Q: What is the target, and where does the binder sit?

A: It is a (2Fe-2S) ferredoxin domain-containing protein from Acidobacteriota. The site spans helix, strand and loop, and is rich in lysine. All structures and binding effects described here are computed, not measured in a laboratory.

Q: The target sequence is: MSKLRKLSAHVLVCNHITCLRRGGKASAKTLKRALKDRDLSAQVLVTKVKCLDQCGRGPVMVVYPDGVWYGGVDEETARAIVREHLEEGHAVEKRVLHDMRDGEKK

The starting minibinder, 79 residues long, is: GFFRALRIADLLMREMRRIKENGSLEDVNDLVSVAMDFFDDAQDMLDDAGEHREARIIDSQQDRFLELAFEAYDYLKAQ

Computed backbone of the complex, before any changes:
């Protein structure tokens, strides 16, 4: 049962066949396991989507509300996203395809 | 249950084979989307019930389904 007031992030996971071919199934399972292991499952909603239109750079995951798009998300990267981004608040810069916050430069 | 999940996995694999013969790339992606949700949900339900060996068997069926999906995708893309 989800509690919206505790929800702090929404991760979109690409399930397009080209992302799955690059190991997307394993990456998604590792992401969910890492969330569970760190007691973040109530705070982070994971939604699998049919296509994020970036599948040539897959596996692709996007983290909202920050608007950070990741590519090449292997299992190590999925664990890093949970630890560094979702828990500690720092994007995993090596795998960032795009940070929508960059368009808000002052 | 586990045996119902095995029957559904078999049906999904048969459907992917049919799509390879008579379908499109869009049909492959549509079935993959539905099937991956089914496999994930079935595994979660089995694990939540303490049926971890059964969940690993369904995980193996998911891999077999994906192999068929890759074959169908490659074949149809080459058409």
């Amino acid at each position: 049962m989800s509690k919206l007031r505790k929800l702090s992030a929404h991760v979109l996971v690409c399930n397009h066949i080209t992302c799955l071919r690059r190991g997307g199934k394993a990456s998604a399972k590792t992401l969910k396991r890492a969330l569970k292991d760190r007691d973040l499952s109530a705070q982070v909603l994971v939604t699998k989507v049919k296509c994020l239109d970036q599948c040539g750079r897959g596996p692709v995951m996007v983290v909202y509300p920050d608007g950070v798009w990741y590519g090449g998300v292997d299992e190590e990267t999925a664990r890093a996203i949970v630890r560094e981004h979702l828990e500690e608040g720092h994007a995993v810069e090596k795998r960032v395809l795009h940070d929508m916050r960059d368009g808000e430069k002052k | 249950g586990f045996f119902r999940a095995l029957r559904i996995a078999d049906l999904l694999m048969r459907e992917m084979r049919r799509i390879k013969e008579n379908g499109s790339l869009e049909d492959v992606n549509d079935l993959v989307s539905v099937a991956m949700d089914f496999f994930d949900d079935a595994q979660d339900m089995l694990d939540d019930a303490g049926e971890h060996r059964e969940a690993r068997i369904i995980d193996s069926q998911q891999d077999r389904f994906l192999e068929l999906a890759f074959e169908a995708y490659d074949y149809l893309k080459a058409q």

How do they meet?

A: Through the binder's second and third helices. Its Asp30, Asp40, Asp44 and Asp74 form salt bridges with target Lys50, Lys48, Lys32 and Arg21, respectively, while its Asp59 and Asp63 pair with target Lys25. Binder Met36, Leu66, Phe70 and Tyr73 cover a patch around target Ile17 and Leu20. Each design mutates the binder and is compared with the baseline, the best design so far.

Q: Predict the consequence of Met36 to Ile with Ala69 to Leu for target engagement.

A: Engagement is predicted to weaken. Met36, in helix 2, lies against target Leu20 and Lys25, whereas the shorter, branched Ile only grazes Asn15 and Lys48. Leu69, in helix 3, meets target Ile17 more fully than Ala, but binder Leu66 loses Leu20. Poorer coverage of Leu20 may be the cost.

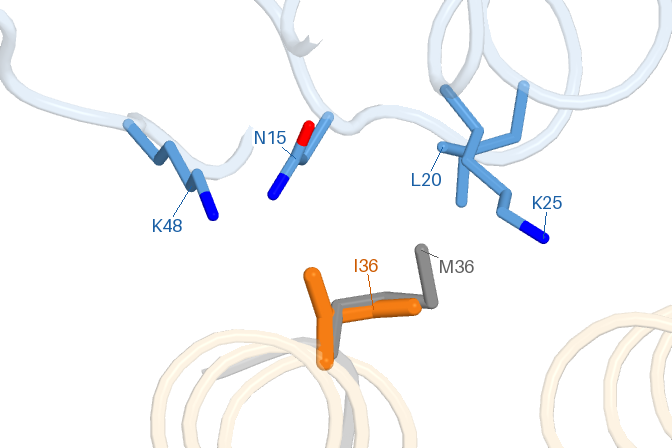
Met36 to Ile near target Asn15, Leu20, Lys25 and Lys48, with the old side chain gray, the new one orange and target residues blue. The close-ups each come from a single predicted structure, whose polar contacts are dashed; only those that persist from model to model count as bonds in the text.

Q: Would Asp30 to Leu with Asp44 to Lys disrupt binding?

A: Yes, predicted binding suffers. These helix 2 positions lose their salt bridges to target Lys50 and Lys32, and neither replacement finds a lasting partner. Binder Gln62 also loses its hydrogen bond to Lys29. Removing negative charge probably suits this positive surface poorly.

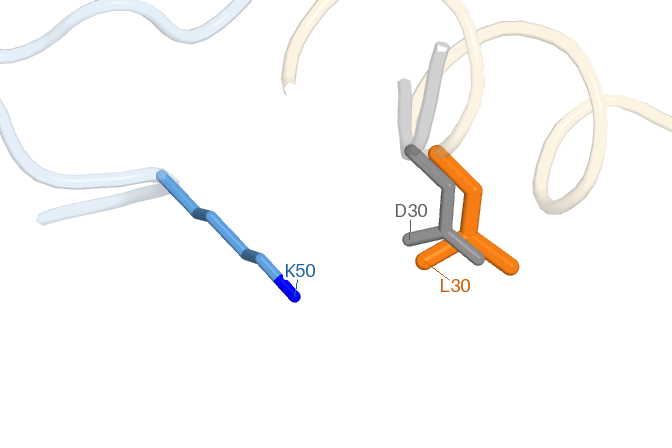
Asp30 to Leu beside target Lys50.

Q: State how Ala69 to Ile with Phe70 to Tyr alters the interaction.

A: The modelled interaction is diminished. Ile69 fits against target Ile17. Tyr70 retains Ile17 and Arg21 but trades Phe's nonpolar contact with Leu20 for a hydrogen bond to its backbone. That may be a poor exchange, though either mutation could be responsible.

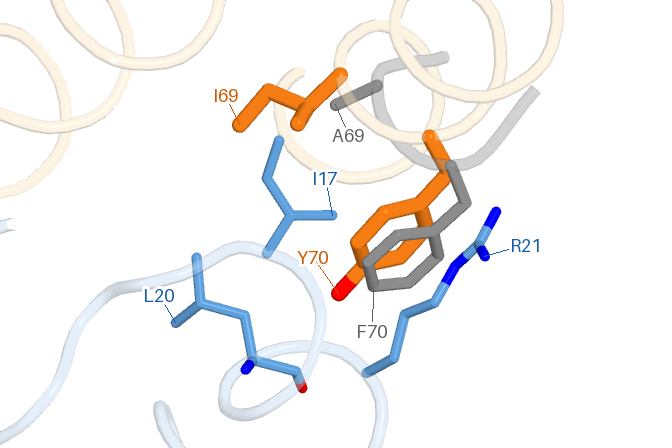
Phe70 to Tyr and Ala69 to Ile with target Ile17, Leu20 and Arg21.

Q: Is Ser33 to Trp likely to be harmful to binding?

A: Yes, it is predicted to be harmful to this baseline. Ser33, in helix 2, only brushes target Lys50, while Trp spreads across Asn15, Lys48, Val49 and Lys50. The broader contact does not explain the setback.

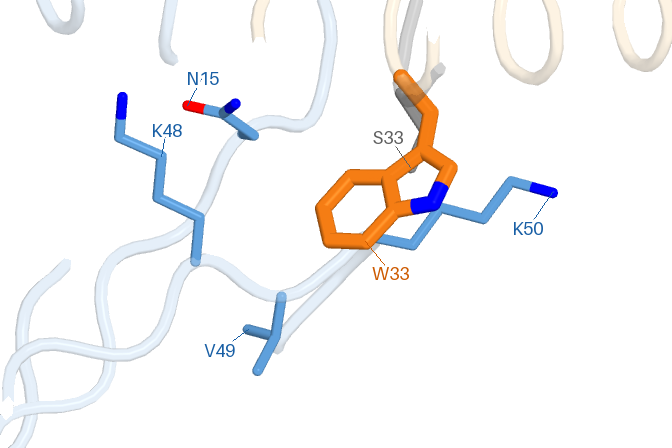
Ser33 to Trp with target Asn15, Lys48, Val49 and Lys50.

Q: What should Gln62 to Pro with Phe70 to Tyr do to engagement?

A: Predicted engagement is much weaker. Pro62 still touches target Lys25 but lacks Gln's hydrogen bonds to Lys25 and Lys29. Tyr70 and Met36 lose target Leu20, and binder Gln43 and Asp59 each lose a hydrogen bond. Proline has no backbone NH and may distort helix 3, which could explain such widespread losses.

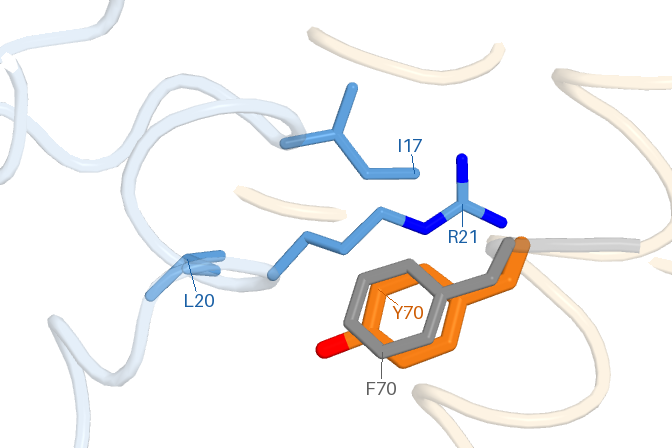
Phe70 to Tyr near target Ile17, Leu20 and Arg21.

Q: Would Asp59 to Gln disrupt binding?

A: Yes, the predictions say it does. Asp59, in helix 3, forms salt bridges with target Lys25 and Lys29 and a backbone hydrogen bond with Lys25. The longer, neutral Gln hardly reaches either, and binder Gln62 loses its bond to Lys29. Losing this polar network probably accounts for the decline.

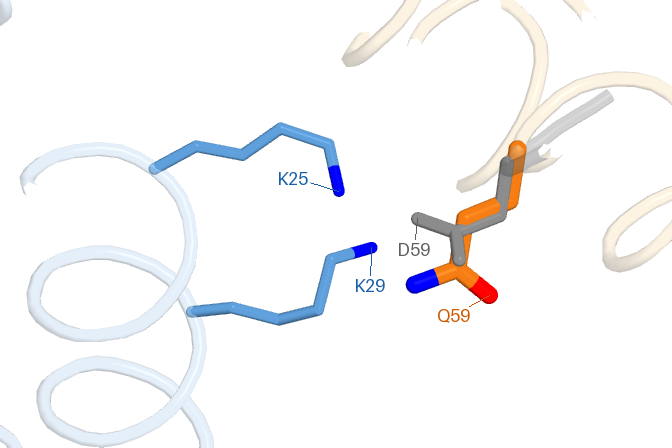
Asp59 to Gln beside target Lys25 and Lys29.

Q: How does Leu68 to Ala alter the interaction?

A: It leaves the computed interaction essentially unaltered. Neither side chain at this helix 3 position keeps contact with the target. Binder Ser33 settles against Lys50, with no evident benefit. The starting design remains the baseline.

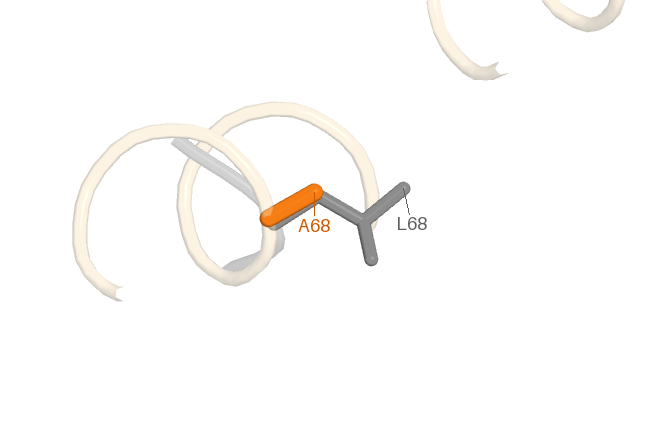
Leu68 to Ala, with no target residue close enough to draw.

Q: Is Asn29 to Glu with Tyr73 to Glu likely to be harmful?

A: No, it is predicted to be beneficial, and both mutations enter the baseline. Glu29, in helix 2, rests against target His16 as Asn did. Glu73, in helix 3, preserves Tyr's contact with Ile17 and adds a salt bridge to Arg21, although binder Gln62 loses its bond to Lys29. The new bridge and added negative charge plausibly help, but neither mutation is assessed alone.

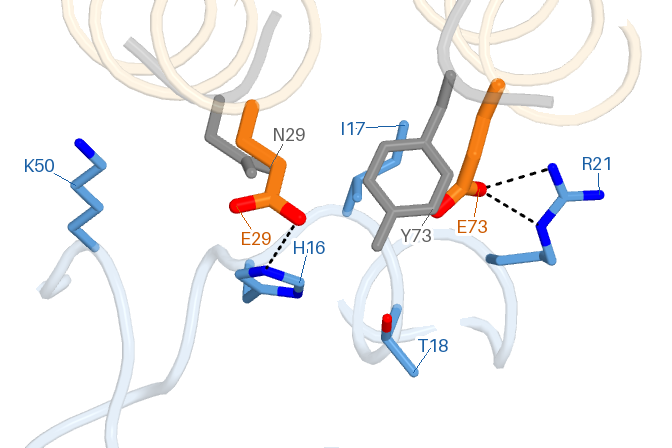
Tyr73 to Glu and Asn29 to Glu with target His16, Ile17, Arg21 and Lys50.

Q: Predict the consequence of Ser33 to Glu.

A: Probably no change in engagement, going by the prediction. In this baseline Ser33 already lies against target Lys50, and Glu adds a salt bridge to it. Binder Asp30 also pairs with that lysine, so another acid may add little.

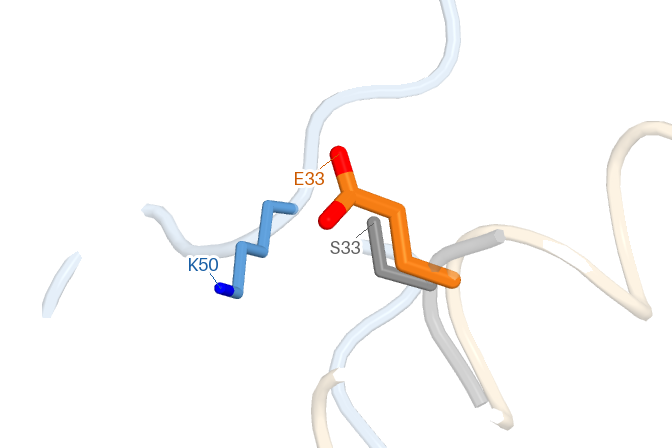
Ser33 to Glu beside target Lys50.

Q: Would Met36 to Tyr with Asp59 to Ser disrupt binding?

A: No, modelled binding looks undisturbed. Tyr36 keeps Met's contact with target Leu20 and also reaches Asn15, Lys25 and Lys48. Ser59 gives up the salt bridges but, unlike Gln, keeps the backbone hydrogen bond with Lys25 and adds another hydrogen bond to it. Binder Ser33 and Asp37 gain bonds to Asn15. Gains and losses may cancel, and the baseline stays.

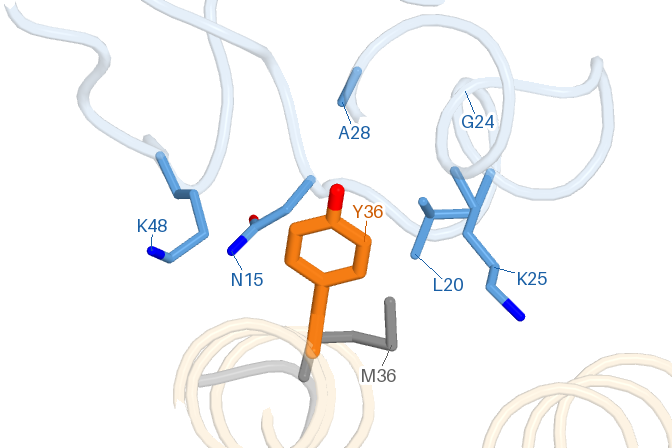
Met36 to Tyr among target Asn15, Leu20, Lys25 and Lys48.

Q: State how Ser33 to Trp alters the interaction now that the binder carries Glu29 and Glu73.

A: The predicted interaction is enhanced, and Trp33 joins the baseline. Where Ser meets only target Lys50, the large ring covers Asn15, Lys48, Val49 and Lys50, plausibly burying more surface. Trp touches those same residues in the starting design, where it fares worse. Its value apparently depends on the glutamates, for reasons the contacts do not reveal.

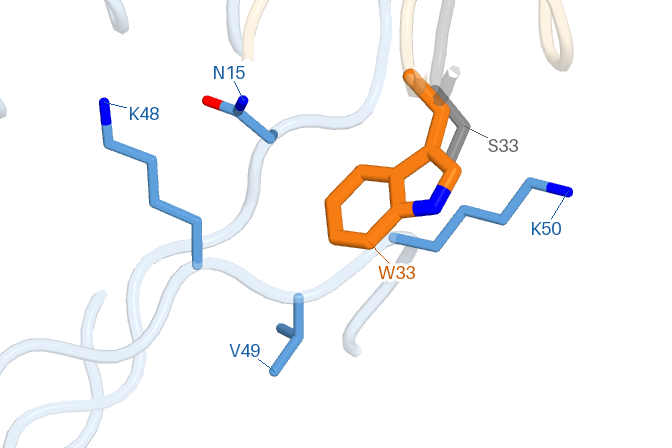
Ser33 to Trp with target Asn15, Lys48, Val49 and Lys50.

Q: Is Ala9 to Ser with Phe39 to Tyr likely to be harmful?

A: No, the pair is expected to be neutral. Each mutation adds a hydroxyl, in helix 1 and helix 2 respectively, and neither position holds a target contact before or after.

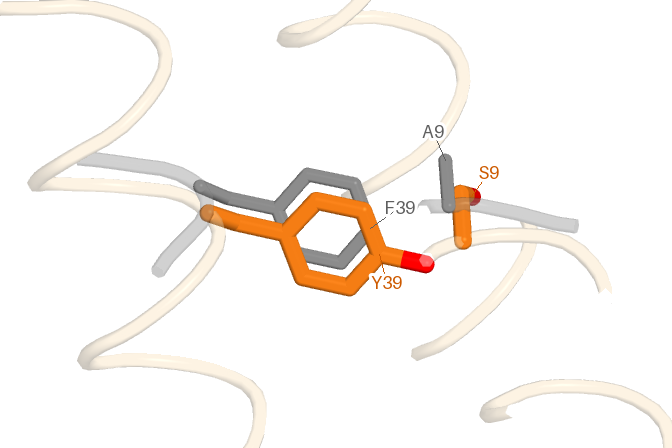
Ala9 to Ser and Phe39 to Tyr, with no target residue close enough to draw.

Q: What follows for engagement from Asp40 to Lys with Ala69 to Leu?

A: Predicted engagement falls sharply. Position 40, in helix 2, loses its salt bridge to target Lys48 and places a positive charge near Lys32. Leu69 gains contact with Ile17, but binder Glu29 loses His16 and Trp33 loses Asn15. Repulsion is a likely contributor, though Leu69 may share the blame.

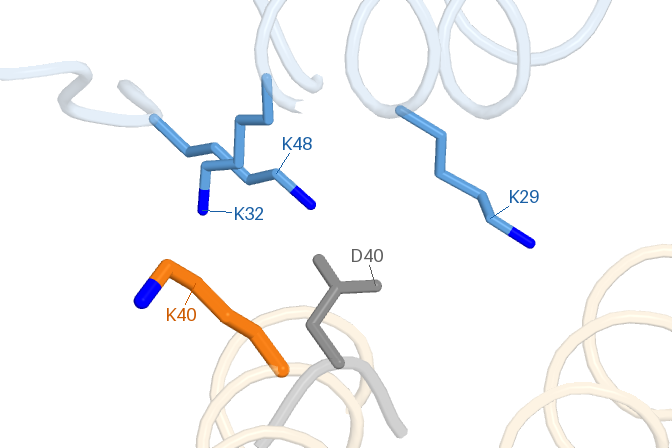
Asp40 to Lys near target Lys29, Lys32 and Lys48.

Q: Would Ile8 to Thr disrupt binding?

A: No, computed binding is about the same. The side chain becomes smaller and more polar, but this helix 1 position stays clear of the target.

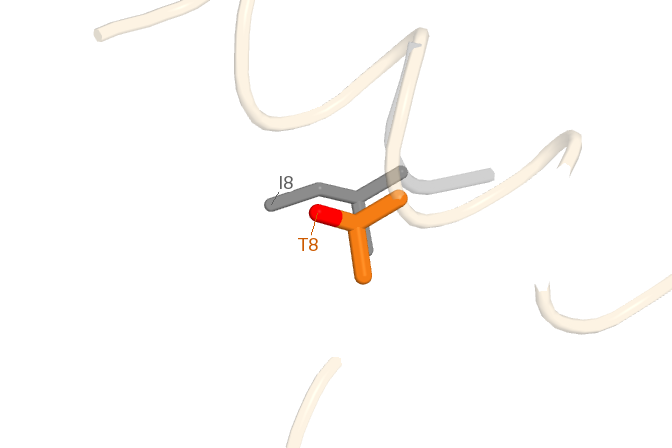
Ile8 to Thr, with no target residue close enough to draw.

Q: How does Ala55 to Ser alter the interaction?

A: The modelled interaction hardly changes. Like Ala, Ser at this helix 3 position finds no stable partner on the target.

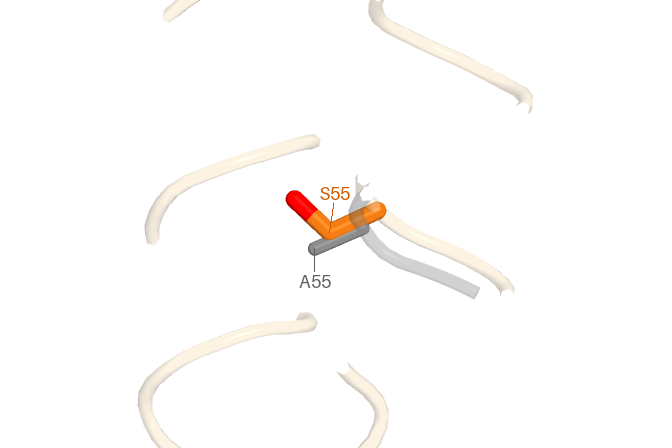
Ala55 to Ser, with no target residue close enough to draw.

Q: Is Ser60 to Ala likely to be harmful?

A: No, it is predicted to be neutral. Despite following Asp59 in helix 3, Ser60 makes no persistent target contact, so losing its hydroxyl removes nothing from the interface.

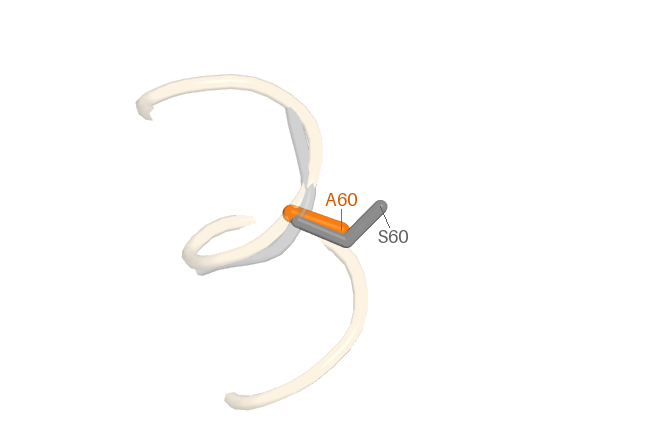
Ser60 to Ala, with no target residue close enough to draw.

Q: Which design is best overall?

A: The one carrying Asn29 to Glu, Ser33 to Trp and Tyr73 to Glu. It is predicted to bind far better than the start, with a confidently modelled interface.

Its sequence is: GFFRALRIADLLMREMRRIKENGSLEDVEDLVWVAMDFFDDAQDMLDDAGEHREARIIDSQQDRFLELAFEAEDYLKAQ

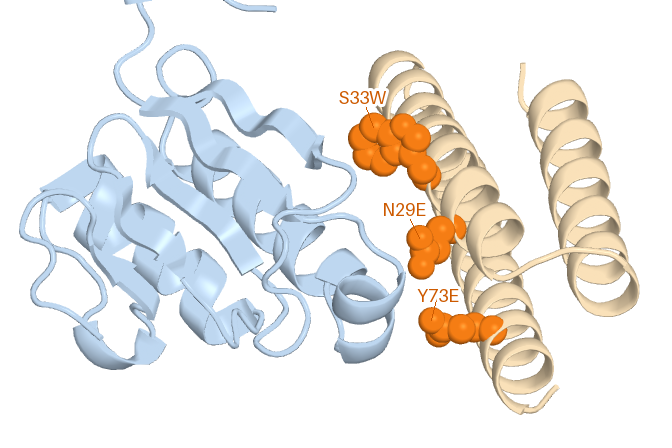
The final complex, with the target pale blue, the binder pale orange and side chains that differ from the start as orange spheres.

Q: What does this target want from a binder?

A: The predictions favor acidic side chains around a nonpolar patch. Binder Asp30 pairs with target Lys50, Asp40 with Lys48, Asp59 with Lys25 and Lys29, Asp63 with Lys25, and Glu73 and Asp74 with Arg21. Binder Glu29, Gln43 and Gln62 add hydrogen bonds to target His16, Lys29 and Lys25, respectively.

Binder Met36, Leu66 and Phe70 cover target Leu20, with Phe70 also reaching Ile17. Trp33 covers target Asn15 and Lys48 through Lys50, but is favored only alongside Glu29 and Glu73. Tyr36 with Ser59 is a tolerated alternative, while mutations away from the interface change little.

The predictions argue against Gln59, and against combinations that remove acids while adding lysine, uncover target Leu20 or put proline in helix 3. Every design with a larger residue at binder position 69 or Tyr at 70 also fares worse, though neither change appears alone. Extra contact by itself does not ensure better predicted binding.